# Substitutions in a nanobody against RecX

The binder covers a mostly helical surface of the regulatory protein RecX from Alteromonadaceae. A helix near the start of the chain and the loop after it offer a mix of charged and nonpolar side chains. Alongside lies a second stretch, where a tryptophan sits between two arginine-bearing helices.

Target sequence: MTDNTPSSIRETLTRLLARREHSERELYQKLQQRGISAQELSPILEQFKQRGWQSNLRFAESFVRQRIAKGQGQLRIRNELRERGVEDSAVNQALAEQDVDWFELAKTVHDKKFSRDALPLTAQQKQKHQRYLQYRGFSPDQIQYACSCEFSHPGFKRKSTF

Starting nanobody (VHH) sequence: QVQLVESGGGLVQAGGSLRLSCAASGSIPGIIAMGWYRQAPGKQRELVAAIFSSGRTIYADSVKGRFTISRDNAKNTVYLQMNSLKPGDTAVYYCNLPSMASGKFYDYWGQGTQVTVSS

Computed backbone of the complex, before any changes:
């Protein structure tokens, strides 16, 4: 029995989707690793999409929830979803549904990681704080907000940019 | 010849509840998932809920939190508990039990049961 029959492809897709949501690109990649071409997969995956078993939007919603719970910033989440082939409309919808205050998330993540650093911070510590938050996927203004107590003097106000 | 028999449909007021059930008239080897679809007049059939053999469930966004799919594997029966029903839930509900047996995919569908939600 060949691994490329329609029934074998349906069995593989069912097993993958029974475990978790997958993006369409993920499924193409996983089946390609099993020797199944895009041409062989495409008509069968279209059936799975029509029956509602595969959805890029549901994948994105699950992905966003998990990454916010791990303290990842919006820029990293967007990039990782795009790498997984999720269209911009689904990325935007999944992020909007969470109604996240990204500035407060950045501050929470920062304080959890660095609450024991003694003030005043050295230049090296300030750079370490900023690089960590950048790695987590926060924007420059979110990083500045999160670090504001460690970088500001009394009387300065933080400016927010989009 | 295997038939799927839906029951539990009917007329209910908005805010009410219904429980749908679906059982096969005979043996279906290799059931891979159990699900409920619905079709309102002039609309395409859409997924309401599914439960895979693994136990993982999928819900349409419009019913999440209000509907619960469950199964009894010993009886090859699938249930849909529908709470907080809205007029927009009015549709014919179909049960679906796809199976994989002897290297072939079989797609079993019920005849449908009407659910009508009055305001």
């Amino acid at each position: 029995m060949t691994d490329n029959t329609p029934s074998s492809i349906r069995e593989t897709l069912t097993r993958l989707l029974a475990r978790r949501e997958h993006s369409e690109r993920e499924l193409y990649q996983k089946l390609q690793q099993r020797g199944i071409s895009a041409q062989e997969l495409s008509p069968i995956l279209e059936q799975f999409k029509q029956r509602g078993w595969q959805s890029n939007l549901r994948f994105a919603e699950s992905f966003v929830r998990q990454r916010i719970a791990k303290g990842q910033g919006q820029l990293r989440i967007r990039n990782e979803l795009r790498e997984r082939g999720v269209e911009d409309s689904a990325v935007n919808q999944a992020l909007a549904e969470q109604d996240v205050d990204w500035f407060e998330l950045a501050k929470t993540v920062h304080d959890k990681k660095f609450s024991r650093d003694a003030l005043p911070l050295t230049a090296q510590q300030k750079q370490k704080h900023q690089r960590y938050l950048q790695y987590r996927g926060f924007s420059p203004d979110q990083i500045q907000y999160a670090c504001s107590c460690e970088f500001s003097h009394p009387g300065f106000k933080r400016k927010s940019t989009f | 010849q295997v038939q799927l028999v839906e029951s539990g449909g009917g007329l209910v007021q908005a805010g009410g509840s219904l429980r749908l059930s679906c059982a096969a008239s005979g043996s279906i080897p290799g059931i891979i998932a159990m699900g409920w679809y619905r079709q309102a007049p002039g609309k395409q059939r859409e997924l309401v809920a599914a439960i895979f053999s693994s136990g993982r469930t999928i819900y349409a966004d419009s019913v999440k939190g209000r509907f619960t799919i469950s199964r009894d594997n010993a009886k090859n029966t699938v249930y849909l508990q529908m709470n907080s029903l809205k007029p927009g839930d009015t549709a014919v509900y179909y049960c679906n039990l796809p199976s994989m047996a002897s290297g072939k995919f079989y797609d079993y569908w019920g005849q449908g049961t009407q659910v009508t939600v009055s305001s």

Numbering runs sequentially along each chain and follows no antibody scheme. All structures here are computed, and every binding outcome is a prediction drawn from them, with nothing measured.

At the start, the binder's CDR2 lies over target L17, A18, R20 and E21, while CDR3 reaches target S7, R10, E11 and R51. All three CDRs meet target W53. Each variant is built on the running best, initially the starting design, and compared with it.

## A50->V and F105->S

The predicted effect of A50->V with F105->S is neutral for binding. In CDR2, valine reaches target W53, where alanine has no steady contact. In CDR3, serine gives up the phenyl ring's contact with target R10 and only grazes it and S7. Binder Y37 and I58 also gain contacts with W53, while binder R56 nears the like-charged target R58. Gains and losses may cancel, and the starting design stays.

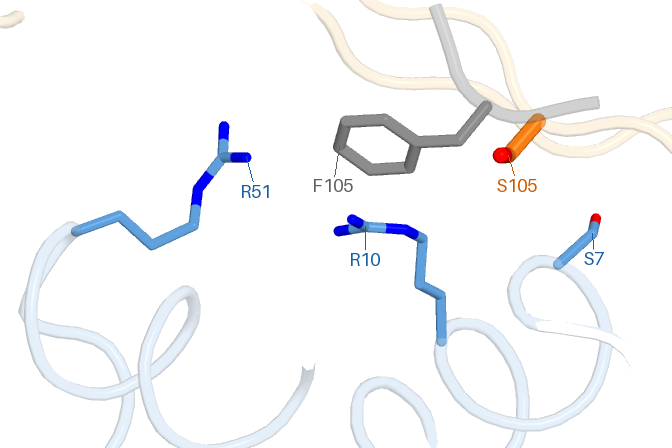
F105->S near target S7, R10 and R51, with the old side chain in gray, the new one in orange and target residues in blue. Only one of the repeated predictions is pictured each time, with dashes for its possible hydrogen bonds; the discussion ignores those that don't recur across predictions.

## I58->L and M100->K

Introduced into the running best, I58->L and M100->K produce a predicted loss in binding. The CDR2 leucine keeps the contact with target R58 and adds W53. The CDR3 lysine lies against target E11, as methionine does, and forms a salt bridge with it. These contacts do not explain the loss, though an exposed salt bridge often gains little over hydration of its charges. Neither substitution is kept.

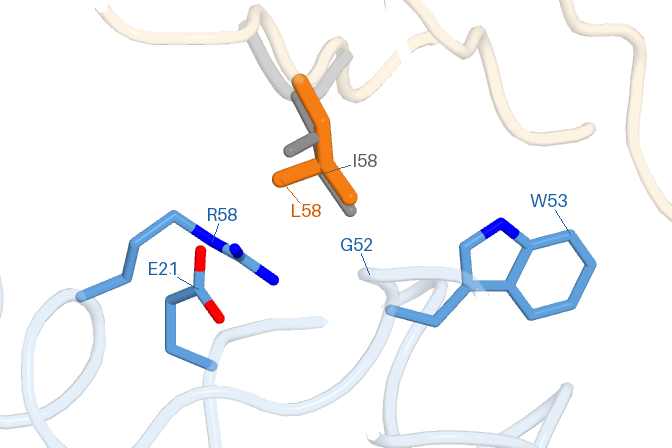
I58->L with target E21, G52, W53 and R58.

## I32->V

I32->V may render the binder more potent at binding the target, according to the prediction. This CDR1 isoleucine touches target T14 and W53, whereas valine, one carbon smaller, touches only T14. The trim may relieve crowding beside the tryptophan, although the contacts alone do not show why it helps. This variant becomes the running best.

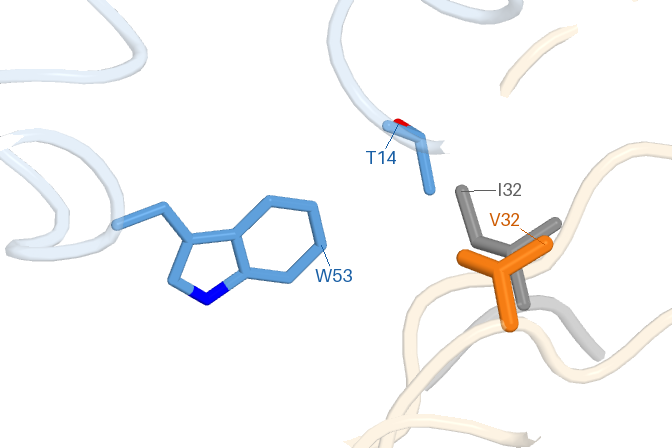
I32->V with target T14 and W53.

## S54->F and R56->Y

S54->F with R56->Y is expected to lower affinity sharply, and the complex can no longer be modelled reliably. In the running best, these CDR2 residues hold the end of the target's helix. S54 hydrogen-bonds to the backbone of target A18. R56 hydrogen-bonds to the backbone of target L17, rests against R20 and E21, and forms a salt bridge with E21. Two aromatic rings add bulk and remove the charge, but their separate effects are unknown. Both are discarded.

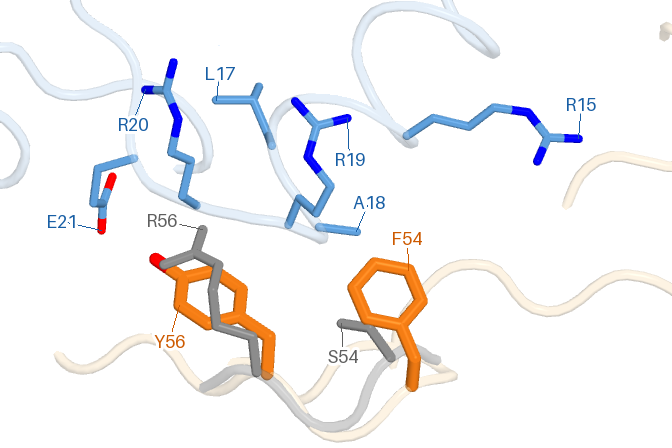
S54->F and R56->Y laid onto the earlier design's pose, beside target R15 and L17 through E21.

## F52->L

For F52->L, the computed effect is unfavorable for binding. The CDR2 phenylalanine spans target L17, A18 and W53, while leucine reaches only A18 and W53. A broad, flat ring probably covers this nonpolar patch better than a smaller branched chain. F52 stays.

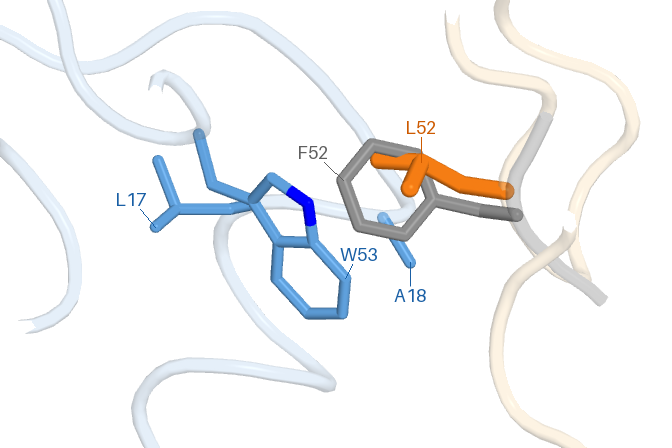
F52->L with target L17, A18 and W53.

## M100->H and D107->W

Together, M100->H and D107->W produce a modelled loss in binding. Histidine keeps the contact with target E11 and adds S7. Tryptophan, also in CDR3, lies against target F48, R51 and W53, but gives up the aspartate's salt bridge to R51. Binder N96 loses its hydrogen bond to that arginine too. New contacts from binder Y37 and F105 apparently do not compensate, and the pair is dropped.

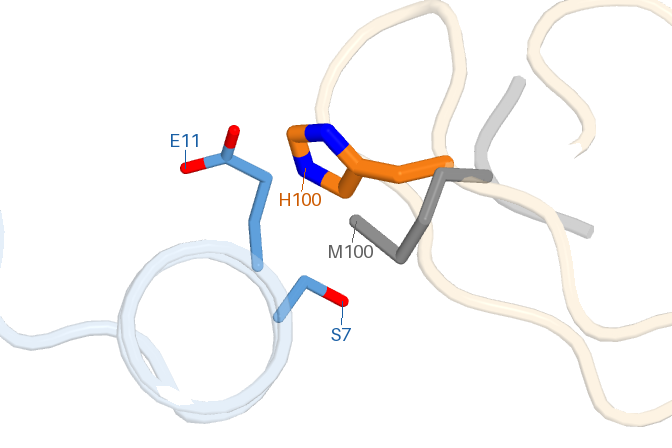
M100->H with target S7 and E11.

## D107->S

D107->S is predicted to render the binder far less potent at binding, with no trustworthy placement on the target. Serine is polar, but it is neutral and shorter than aspartate, so it cannot reproduce the salt bridge to target R51. That charge pair seems to help anchor CDR3. D107 stays.

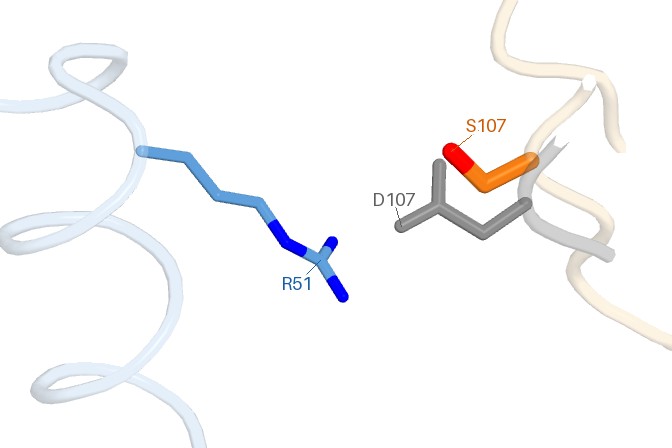
D107->S with target R51.

## D107->W

D107->W alone is expected to lower affinity. The indole lies against target R51 and W53, but the salt bridge and the hydrogen bond from binder N96 to R51 both disappear. The loss is milder than with serine, perhaps because the ring's surface recovers part of what the charge supplies. This substitution could thus account for the earlier loss alongside M100->H. It is not kept.

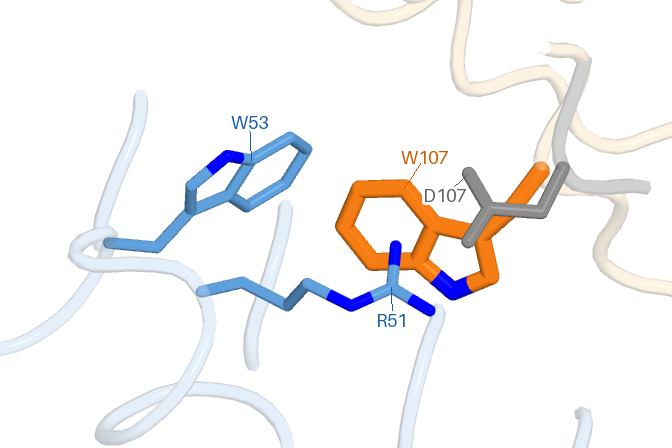
D107->W with target R51 and W53.

## G103->M

The modelled effect of G103->M is neutral for binding. This CDR3 position hydrogen-bonds to target S7 through its own backbone, which methionine does as well as glycine. The added side chain finds no further partner, so its identity seems to matter little. The running best is unchanged.

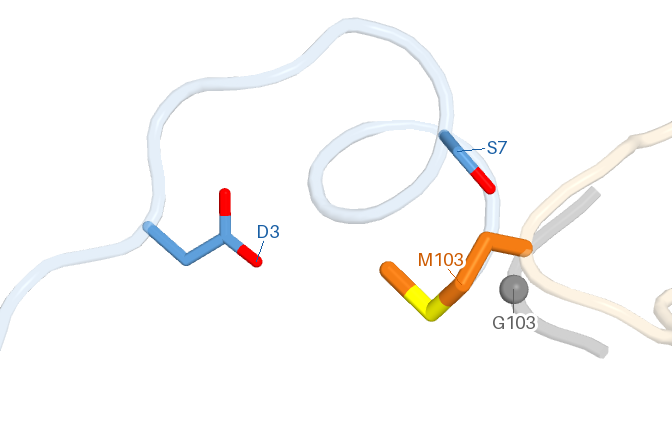
G103->M with target D3 and S7.

## F52->W and R56->H

Placed in the running best, F52->W and R56->H bring a predicted loss in binding. Tryptophan still covers target L17, A18 and W53, although binder A33 loses touch with W53. Histidine stays against target R20 and E21, but trades the salt bridge for a hydrogen bond and no longer bonds to the L17 backbone. The shorter, largely neutral side chain is a plausible cause, though the larger ring at 52 may contribute. Neither is retained.

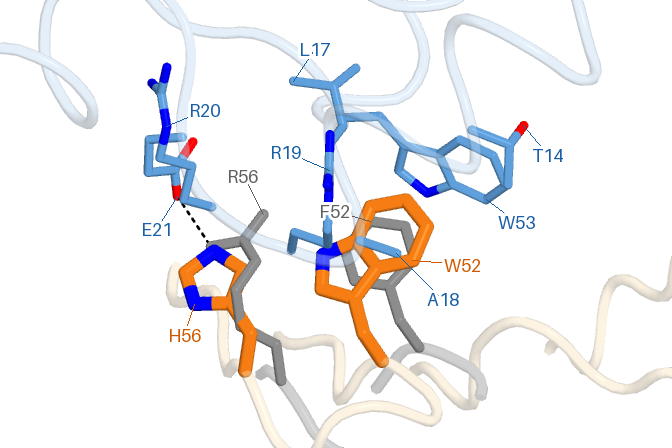
F52->W and R56->H with target T14, L17 through E21, and W53.

## S54->V and G103->S

S54->V with G103->S may leave the binder equally potent at binding, as modelled. Valine still touches target A18 but cannot hydrogen-bond to its backbone, and serine at 103 preserves the backbone bond to target S7. Elsewhere, binder I58 gains target W53 and binder N96 loses its bond to target R51. The hydroxyl at 54 appears dispensable, and the running best stands.

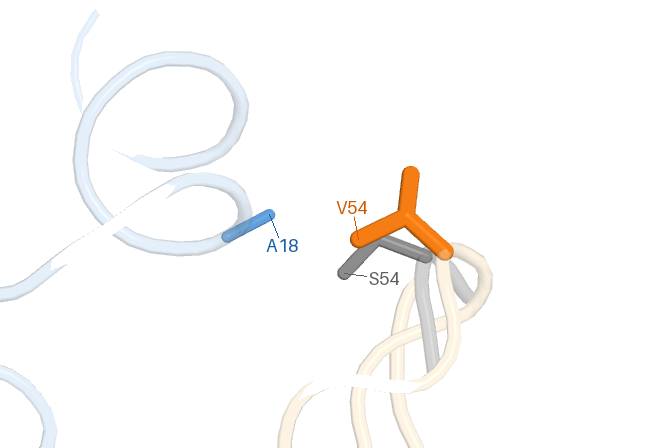
S54->V with target A18.

## S54->N and S102->G

S54->N with S102->G is expected to leave affinity intact. The asparagine maintains the hydrogen bond to the backbone of target A18. Position 102, in CDR3, has no lasting target contact as either serine or glycine. With so little altered at the interface, the tie is unsurprising, and neither is adopted.

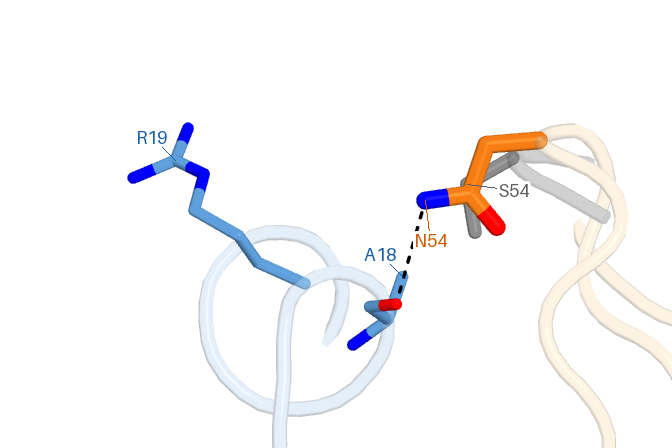
S54->N with target A18 and R19.

## A50->F and I58->E

The predicted effect of A50->F with I58->E is strongly unfavorable, and no dependable complex emerges. Binder A50 only brushes target W53, and a phenyl ring may need more room than that gap offers. Glutamate at 58 might seem to suit target R58, but it replaces a nonpolar contact with a charge that is costly to bury. Either could be responsible, and both are dropped.

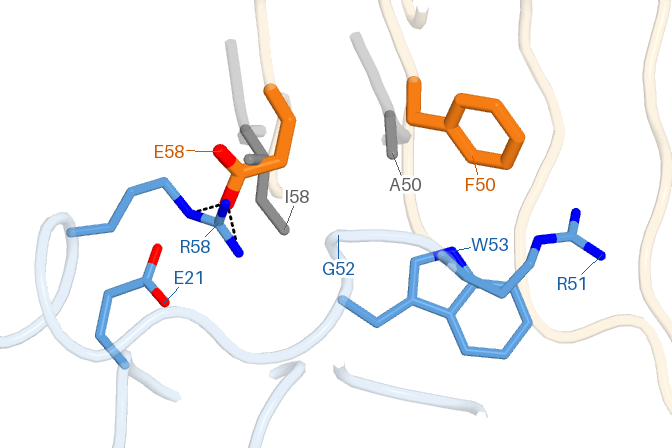
A50->F and I58->E with target E21, R51, G52, W53 and R58.

## R56->A

On its own, R56->A produces a large predicted loss in binding. Alanine just skims target A18, giving up the bond to the L17 backbone, the contact with R20 and the salt bridge to E21. A new contact between binder I58 and target W53 does not make up for them. The arginine's reach and charge appear central, which also fits the losses in the variants carrying tyrosine or histidine here. R56 stays.

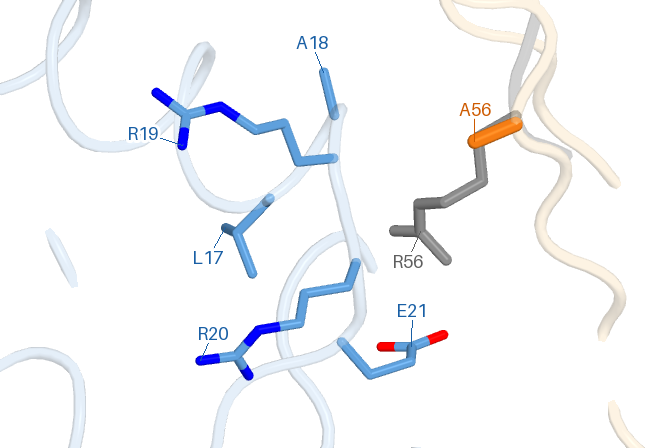
R56->A with target L17, A18, R19, R20 and E21.

## V32->L

V32->L is predicted to leave the binder about as potent at binding as the running best. Like valine, leucine touches target T14 without the W53 contact that isoleucine makes, so shape may matter more here than size. Binder F52 gains target T14, and binder M100 and F105 gain target S7, while G103 loses its bond to S7. V32 is retained.

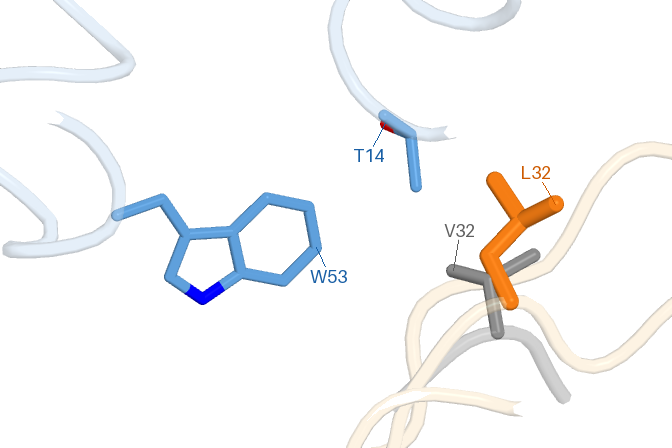
V32->L with target T14 and W53.

## I58->V and F105->W

I58->V with F105->W is expected to leave affinity unchanged. Valine preserves the contact with target R58. Tryptophan keeps target R10, extends to W53 and makes a backbone hydrogen bond to S7. Binder M100 also reaches S7, but G103 loses its bond there, so part of the apparent gain is an exchange. The pair is not carried forward.

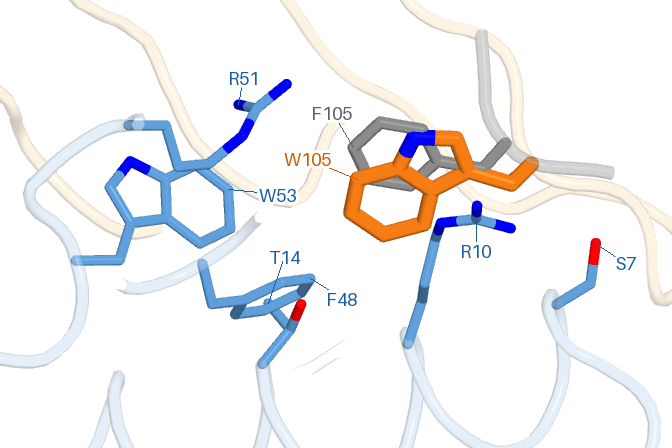
F105->W with target S7, R10, T14, F48, R51 and W53.

## S54->R and P98->V

For S54->R with P98->V, the computed effect is neutral. Arginine at 54 makes no stable target contact, again suggesting that the bond to target A18 is optional. Valine takes over the CDR3 proline's contact with target W53, which binder I58 now touches as well. The running best stays.

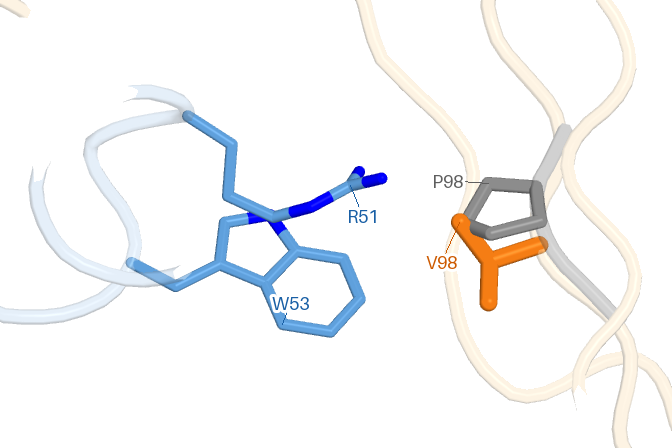
P98->V with target R51 and W53.

## P98->I and F105->W

Introduced into the running best, P98->I and F105->W produce a predicted gain in binding. Isoleucine maintains the contact with target W53. Where phenylalanine meets only target R10, tryptophan lies against R10, E11, F48 and W53, hydrogen-bonds to T14 and makes a backbone bond to S7. Binder I58 gains target W53, and M100 gains target R15.

The indole, with its broad face and NH group, seems well suited to bridging the two stretches of the target. Since W105 gives only a tie alongside V58, isoleucine at 98 may help seat it, but neither substitution is tested alone. Both are carried forward.

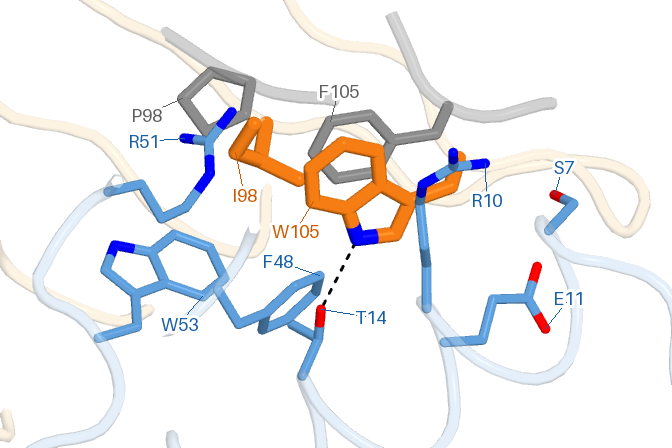
P98->I and F105->W with target S7, R10, E11, T14, F48, R51 and W53.

## The resulting design

The best design overall carries I32->V, P98->I and F105->W. It is predicted to bind better than the starting nanobody, and its interface is modelled with confidence.

Final sequence: QVQLVESGGGLVQAGGSLRLSCAASGSIPGIVAMGWYRQAPGKQRELVAAIFSSGRTIYADSVKGRFTISRDNAKNTVYLQMNSLKPGDTAVYYCNLISMASGKWYDYWGQGTQVTVSS

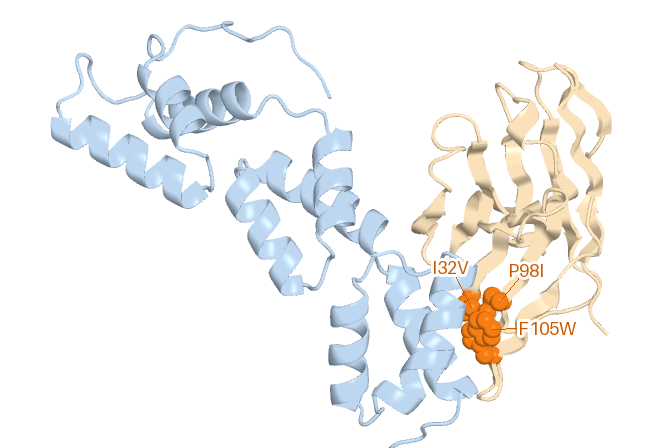
The whole final complex, with the target in pale blue, the binder in pale orange and the side chains that differ from the start as orange spheres.

## What this target wants from a binder

The predictions favor a nonpolar center around target W53, with a charge pair on either side. Binder R56 supplies a long, positive side chain for target E21 and the L17 backbone. Binder D107 supplies a carboxylate for target R51, supported by hydrogen bonds from N96 and framework Y37. Every variant that replaces R56 or D107 is predicted to bind less well.

In the center, the models favor phenylalanine at binder position 52, over target A18 and W53, and valine or leucine at 32, against target T14. They also favor I98 and W105 as a pair. Isoleucine at 58 and methionine at 100 are reasonable to keep, although their replacements appear only in combination. Positions 54, 102 and 103 look tolerant of the residues in the neutral variants, with 103 binding through its backbone.

The predictions argue against neutralizing either charged anchor, shrinking F52 to leucine, or combining a bulky ring at 50 with an acid at 58. Extra contacts, even a new salt bridge, do not by themselves signal better predicted binding on this surface.